The starting design is a 63-residue minibinder modelled against a bacterial archease domain-containing protein. It lays its one strand alongside a strand of the target, with two helices covering the surface nearby.

Target sequence: MRFKSSFRIISTGDTMQYRLIDHTADFGIHVFGRDLKDLFENASLAMSDLITDISEVRGTHKMHFHITGDDWPDLMVNWLREILFFWAGKEQLVKYVEISSLSEYALSARVSYDAYSPERHVIKNEIKAVTYHQIQVGRKGAGWEAKIIFDI

Starting design: MSEIELLYKLASELYDILVKENGEASKPYIFIFDGPFEEILEEFRKFFKEHGYEEVFEELLKQ

Structures and outcomes alike are computed rather than measured, so every effect on binding is a prediction. Binder Y29, F31 and F33 make backbone hydrogen bonds with target F32, H30 and G28, while binder I30 and I32 face the target helix bearing L45, A46, D49 and L50. On the binder's first helix, Y8 lies against target H30 and K147, and S12, Y15 and D16 gather around target K140.

## Mutant 1: D16G/L18I/I32V

Binder D16 forms a salt bridge with target K140, L18 grazes target F7, and I32 rests against target I29, A46, D49 and L50. The mutant is predicted to bind more weakly, and the starting design remains the incumbent. No reliable pose emerges; lost charge pairing and reduced packing may both contribute.

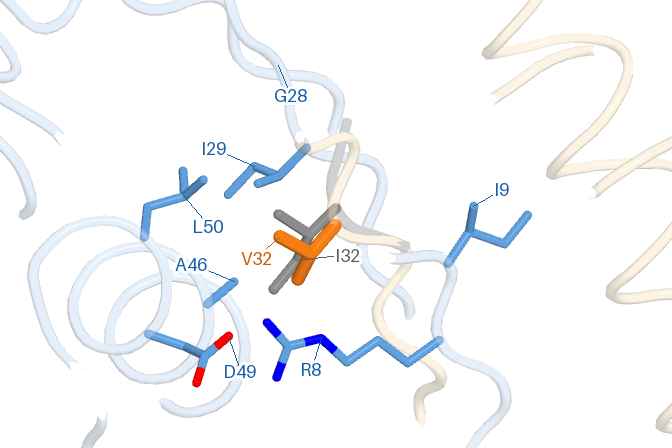
I32V laid onto the earlier pose, with the old side chain gray, the new one orange, and target residues including A46, D49 and L50 blue. Each close-up shows one of several predicted models, with close polar atoms joined by dashes; some don't hold up in repeat predictions, and the text doesn't count them.

## Mutant 2: L18K

Binder L18, which only brushes target F7, becomes lysine. The modelled interaction gets weaker, and the substitution is dropped. The pose is uncertain, but a charge may be unwelcome beside this aromatic surface.

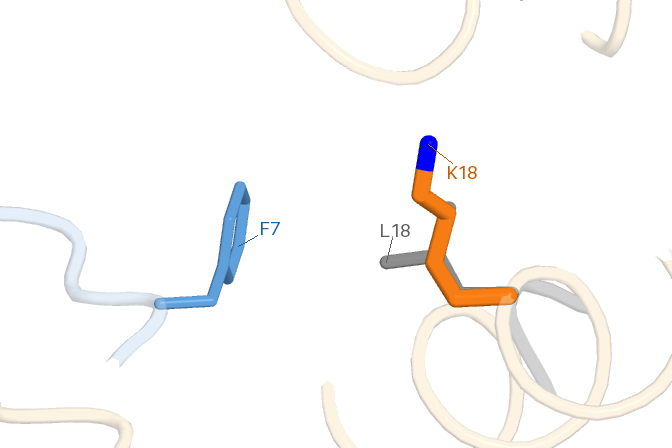
L18K beside target F7.

## Mutant 3: I30Y

Binder I30 sits against target V31, N42, L45 and A46. With tyrosine here, the design is predicted to bind far more tightly and becomes the incumbent. In a shifted pose, Y30 keeps target V31, L45 and A46, reaches K4 and S6, and hydrogen-bonds to D49. Tyrosine probably suits this site because its ring covers nonpolar surface while its hydroxyl meets the carboxylate.

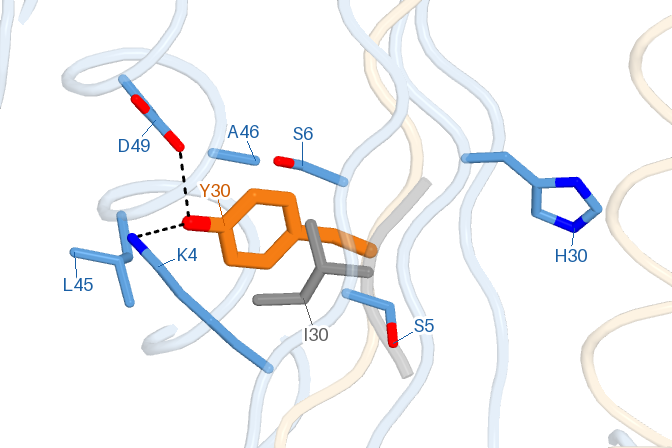
I30Y among target K4, S6, L45, A46 and D49.

## Mutant 4: S12Q/L14V/F33N/E39Q

Binder S12 hydrogen-bonds to target K140, L14 touches target F7, F33 covers target G28 and H30, and E39 meets target R19. Predicted binding is much weaker, so the incumbent stays. The mutant cannot be placed reliably, and loss of the F33 ring is only one possible cause.

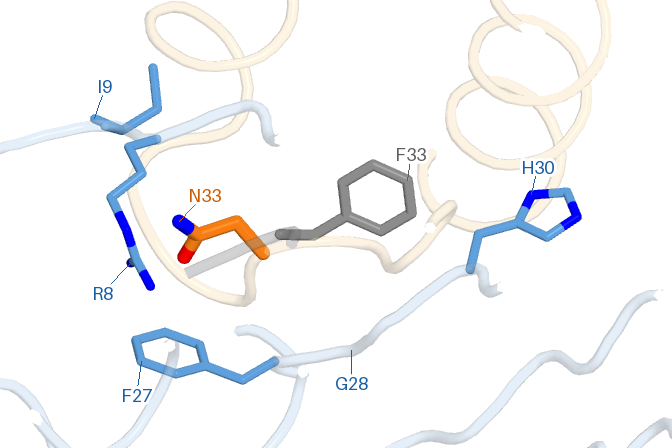
F33N laid onto the earlier pose, near target G28 and H30.

## Mutant 5: Y8W/A25Q/Y30T

Binder Y8 contacts target H30 and K147, A25 grazes target R34, and Y30 bonds to target D49. The modelled interaction gets far weaker, and the set is discarded. As the pose moves, W8 adds contacts with target Q134 and I149, Q25 has no steady partner, and T30 retains only target V31. Losing the ring and hydroxyl of Y30 is the likeliest cause, though it is not isolated.

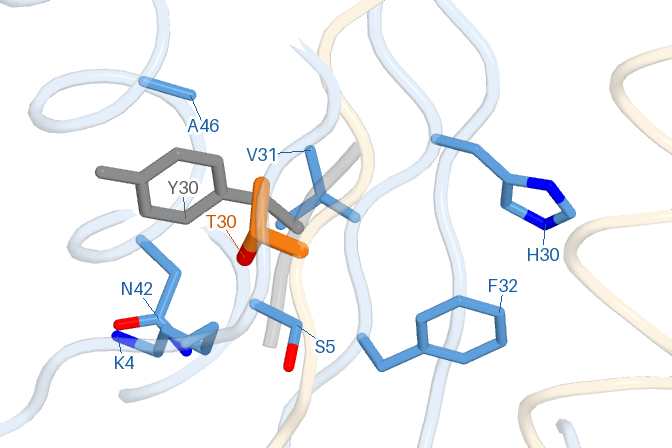
Y30T near target V31, N42 and A46.

## Mutant 6: E5D/Y8E/E38K/E43F

Binder E5 and E38 skim target Q134 and R19 respectively, Y8 lies on target H30 and K147, and E43 meets target I9. This combination is predicted to bind far more weakly and is not kept. It has no dependable pose, although glutamate would plausibly cover the Y8 site poorly.

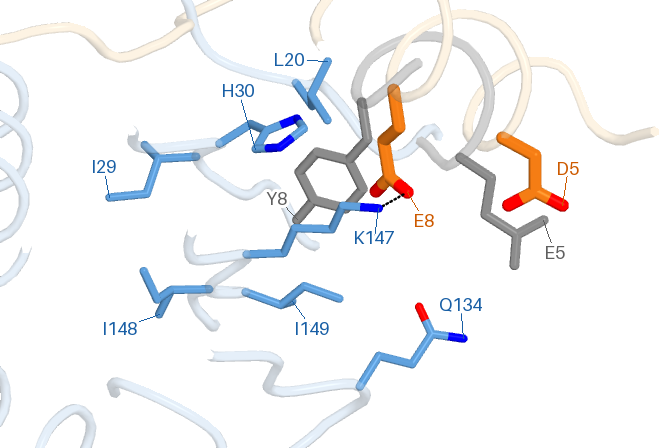
Y8E and E5D near target H30, Q134 and K147.

## Mutant 7: I4Y/S12Y/F31N

Binder I4 touches target I149, S12 bonds to target K140, and F31 lies against target F7 and F32. The incumbent stands, as the modelled interaction becomes much weaker. With the placement unresolved, crowding at position 12 and lost aromatic packing at 31 are both candidates.

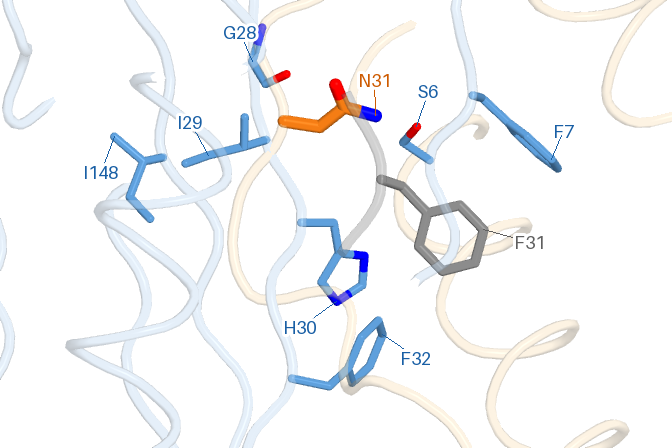
F31N laid onto the earlier pose, near target F7, H30 and F32.

## Mutant 8: S12Q

Only binder S12, the hydrogen-bond partner of target K140, changes. The mutant is predicted to bind far more weakly and is set aside. No trustworthy pose results; glutamine can also form hydrogen bonds but may be too long here. This substitution could by itself account for mutant 4.

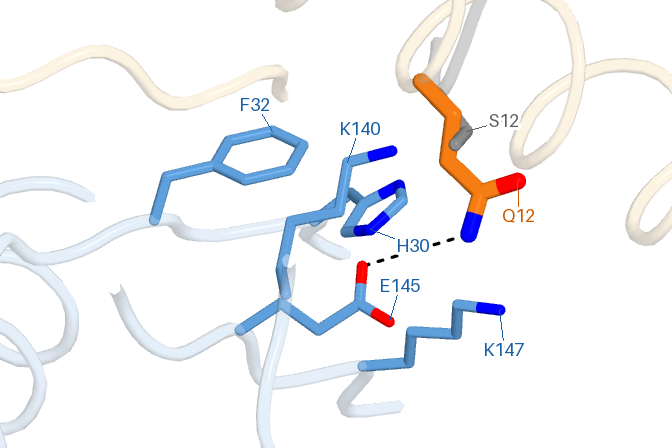
S12Q near target K140, E145 and K147.

## Mutant 9: Y29E/F31W/D34M

Binder Y29 and F31 both touch target F32, while D34 forms a salt bridge with target R8. The modelled interaction weakens greatly, leaving the incumbent in place. The new contacts are uncertain; altered aromatic packing and removal of the salt bridge could each matter.

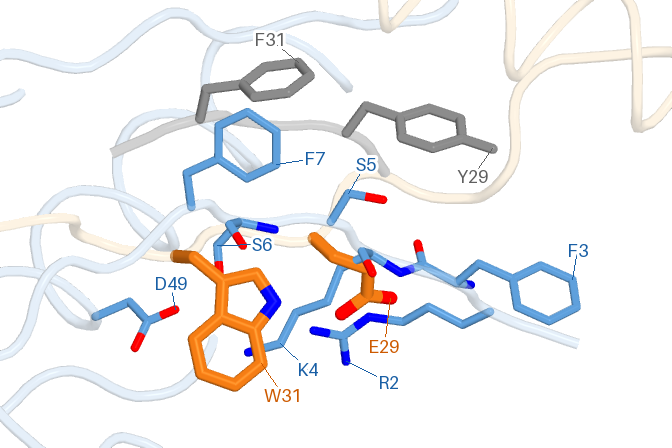
F31W and Y29E laid onto the earlier pose, near target F3, S5 and F7.

## Mutant 10: Y8W/Y15F/A25V/Y29I

Binder Y8 meets target H30 and K147, Y15 covers target F32 and K140, A25 grazes target R34, and Y29 touches target S5 and F32. The mutant is predicted to bind more tightly, and all four substitutions are carried forward. The pose shifts, and W8 extends to target I29 and I149. F15 and V25 keep their predecessors' contacts, and binder I29 preserves the backbone bond to target F32. The broader tryptophan ring may help, but its share cannot be separated.

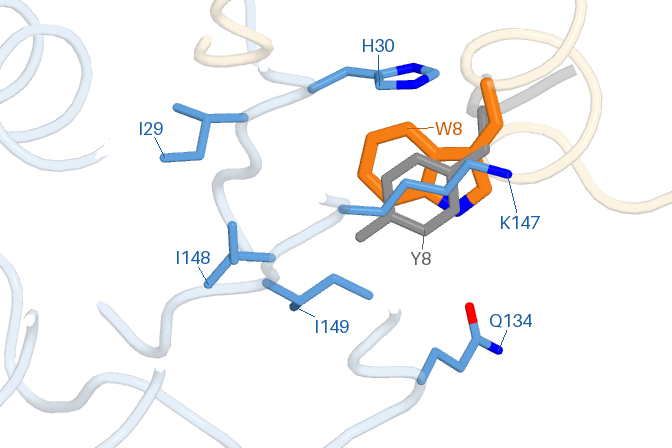
Y8W among target I29, H30, K147 and I149.

## Mutant 11: F31I

Binder F31 now rests on target F3 and F32, its backbone paired with target H30. Isoleucine makes the modelled interaction far weaker and is not retained. Although no pose is dependable, the result suggests that hydrophobicity alone cannot replace the flat phenyl ring.

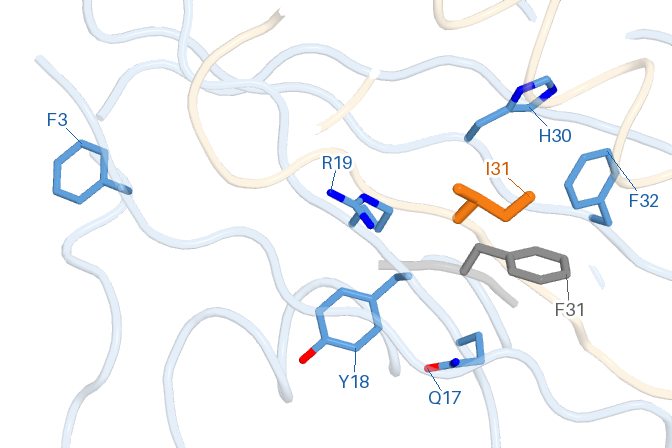
F31I near target F3, H30 and F32.

## Mutant 12: S12Q/D16E/F31M

Binder S12 and D16 hold target K140, and F31 contacts target F3 and F32. Much weaker binding is predicted, so the incumbent is unchanged. The mutant finds no clear placement. S12Q, already damaging alone, is a suspect, as is loss of the phenyl ring.

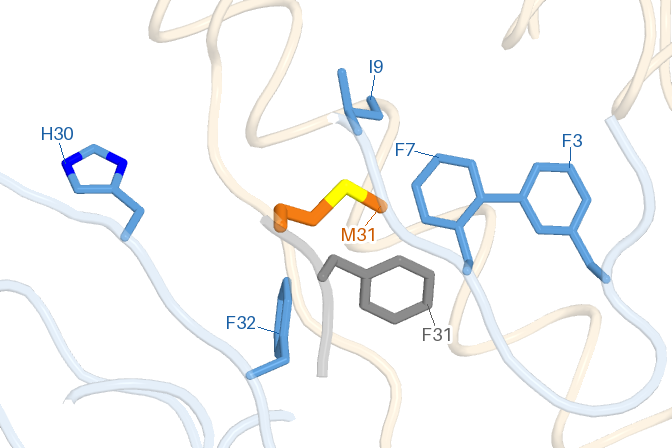
F31M near target F3, F7 and F32.

## Mutant 13: I32S/D34S/G35N

Binder I32 lies against target K4, D49 and L50, while D34 and G35 make backbone bonds with target S5. The modelled interaction gets far weaker, and none is kept. The binder moves: S32 bonds to the backbone of target R19 and L20, S34 and N35 touch target I21, and Y30 loses its packing against target L45 and D49. Removing the nonpolar I32 may release the strand from the target helix.

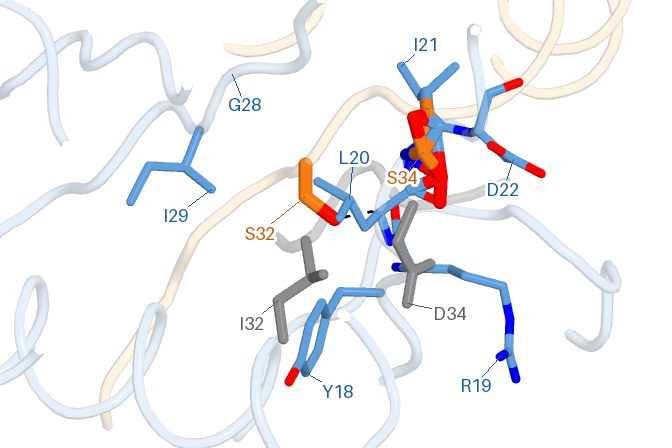
I32S and D34S near target R19, L20 and I21.

## Mutant 14: W8H

Binder W8 spans target I29, H30, K147 and I149. The histidine variant is predicted to bind more weakly, so tryptophan stays. In an altered pose, H8 hydrogen-bonds to target H30 but no longer reaches target I29 or I149. The added polar bonding apparently does not repay the lost nonpolar coverage.

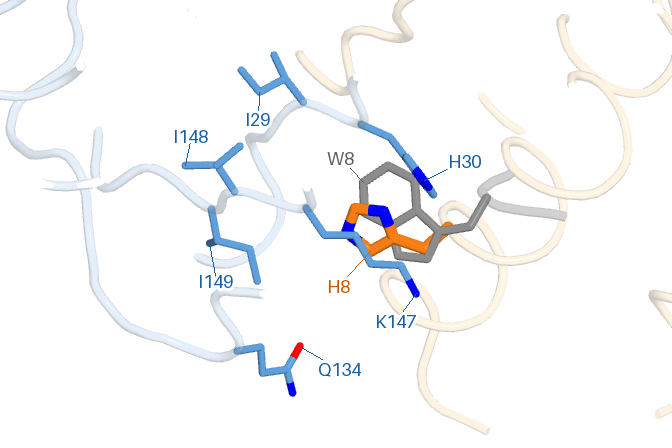
W8H near target H30, K147 and I149.

## Mutant 15: F31W/F33L/D34K/I40T

Binder F31 and F33 pair with target H30 and G28, and D34 and I40 both touch target S5. The modelled interaction is much weaker, and the incumbent holds. Without a credible pose, contacts cannot explain the result, though both strand phenylalanines are replaced.

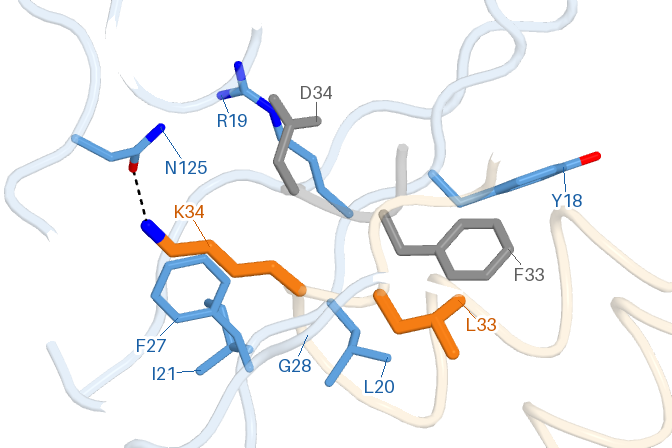
D34K and F33L near target I21, F27 and G28.

## Mutant 16: E3D/F15Y/F37N

Binder E3 and F37 have no steady target contact, while F15 lies on target F32 and K140. Predicted to bind more tightly, this mutant becomes the incumbent. The pose adjusts, and N37 settles against target T24, A25 and D26, hydrogen-bonding to T24 and D26. Binder D3 only grazes that loop, and Y15 keeps the same partners. The new bonds from N37 are a plausible but unisolated source of the gain.

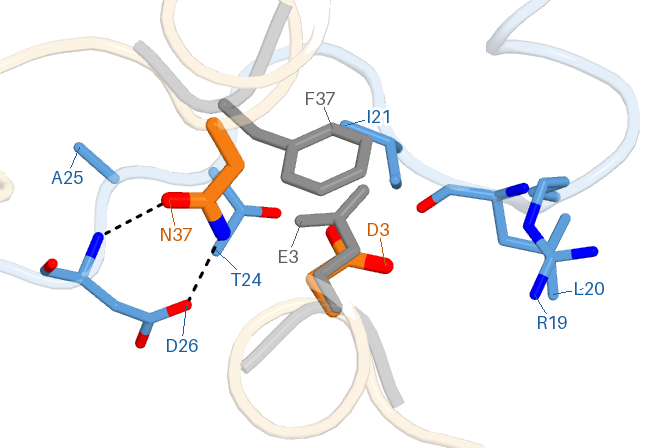
F37N and E3D near target T24, A25 and D26, with the old binder laid onto the new pose.

## Mutant 17: I29Y

Binder I29, whose backbone pairs with target F32, reverts to tyrosine. The modelled interaction gets far weaker, so isoleucine remains. Y29 takes up target V31, L45, A46 and D49, previously the partners of binder Y30, and N37 loses its backbone bond to target T24. This suggests that the strand slips out of register. Earlier incumbents tolerate Y29, so the penalty seems to depend on the surrounding sequence.

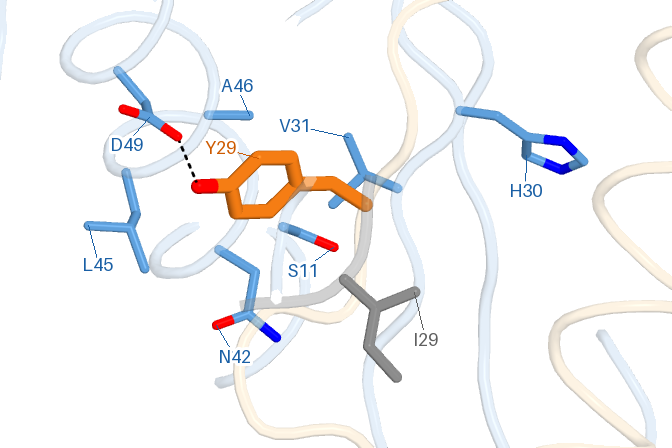
I29Y near target V31, L45, A46 and D49, with the old binder laid onto the new pose.

## The final design and the target's preferences

Mutant 16 is the best design overall and is predicted to bind far more tightly than the start, from which it differs by E3D/Y8W/A25V/Y29I/I30Y/F37N.

Final design: MSDIELLWKLASELYDILVKENGEVSKPIYFIFDGPNEEILEEFRKFFKEHGYEEVFEELLKQ

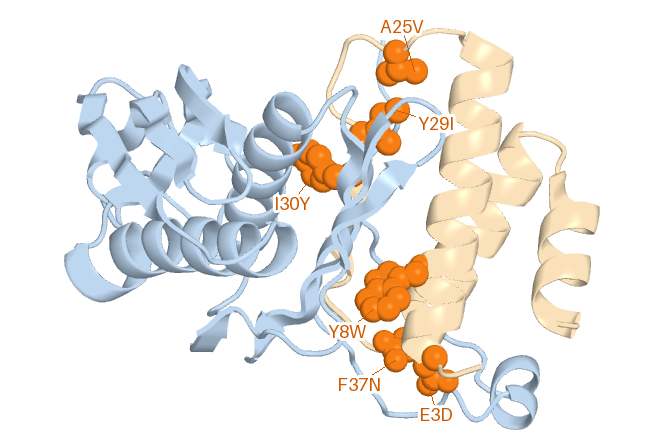
The final complex, with the target pale blue, the binder pale orange and side chains that differ from the start as orange spheres.

The predictions favor a binder strand whose positions 29, 31 and 33 pair with target F32, H30 and G28. Tyrosine at 30 gives the clearest gain, covering the target helix and bonding to its D49. Position 31 prefers phenylalanine, and 29 prefers isoleucine to tyrosine in the final context. Binder I32, F33 and D34 also appear worth keeping, though they are changed only in combinations.

Beyond the strand, the models favor a broad aromatic at binder position 8 over target H30, K147 and I149, and a small serine at 12 that joins Y15 and D16 around target K140. Asparagine at 37 appears to suit the target's T24–D26 loop. They disfavor glutamine at 12, lysine at 18, the small histidine ring at 8, and loss of the aromatic side chain at 30 or 31.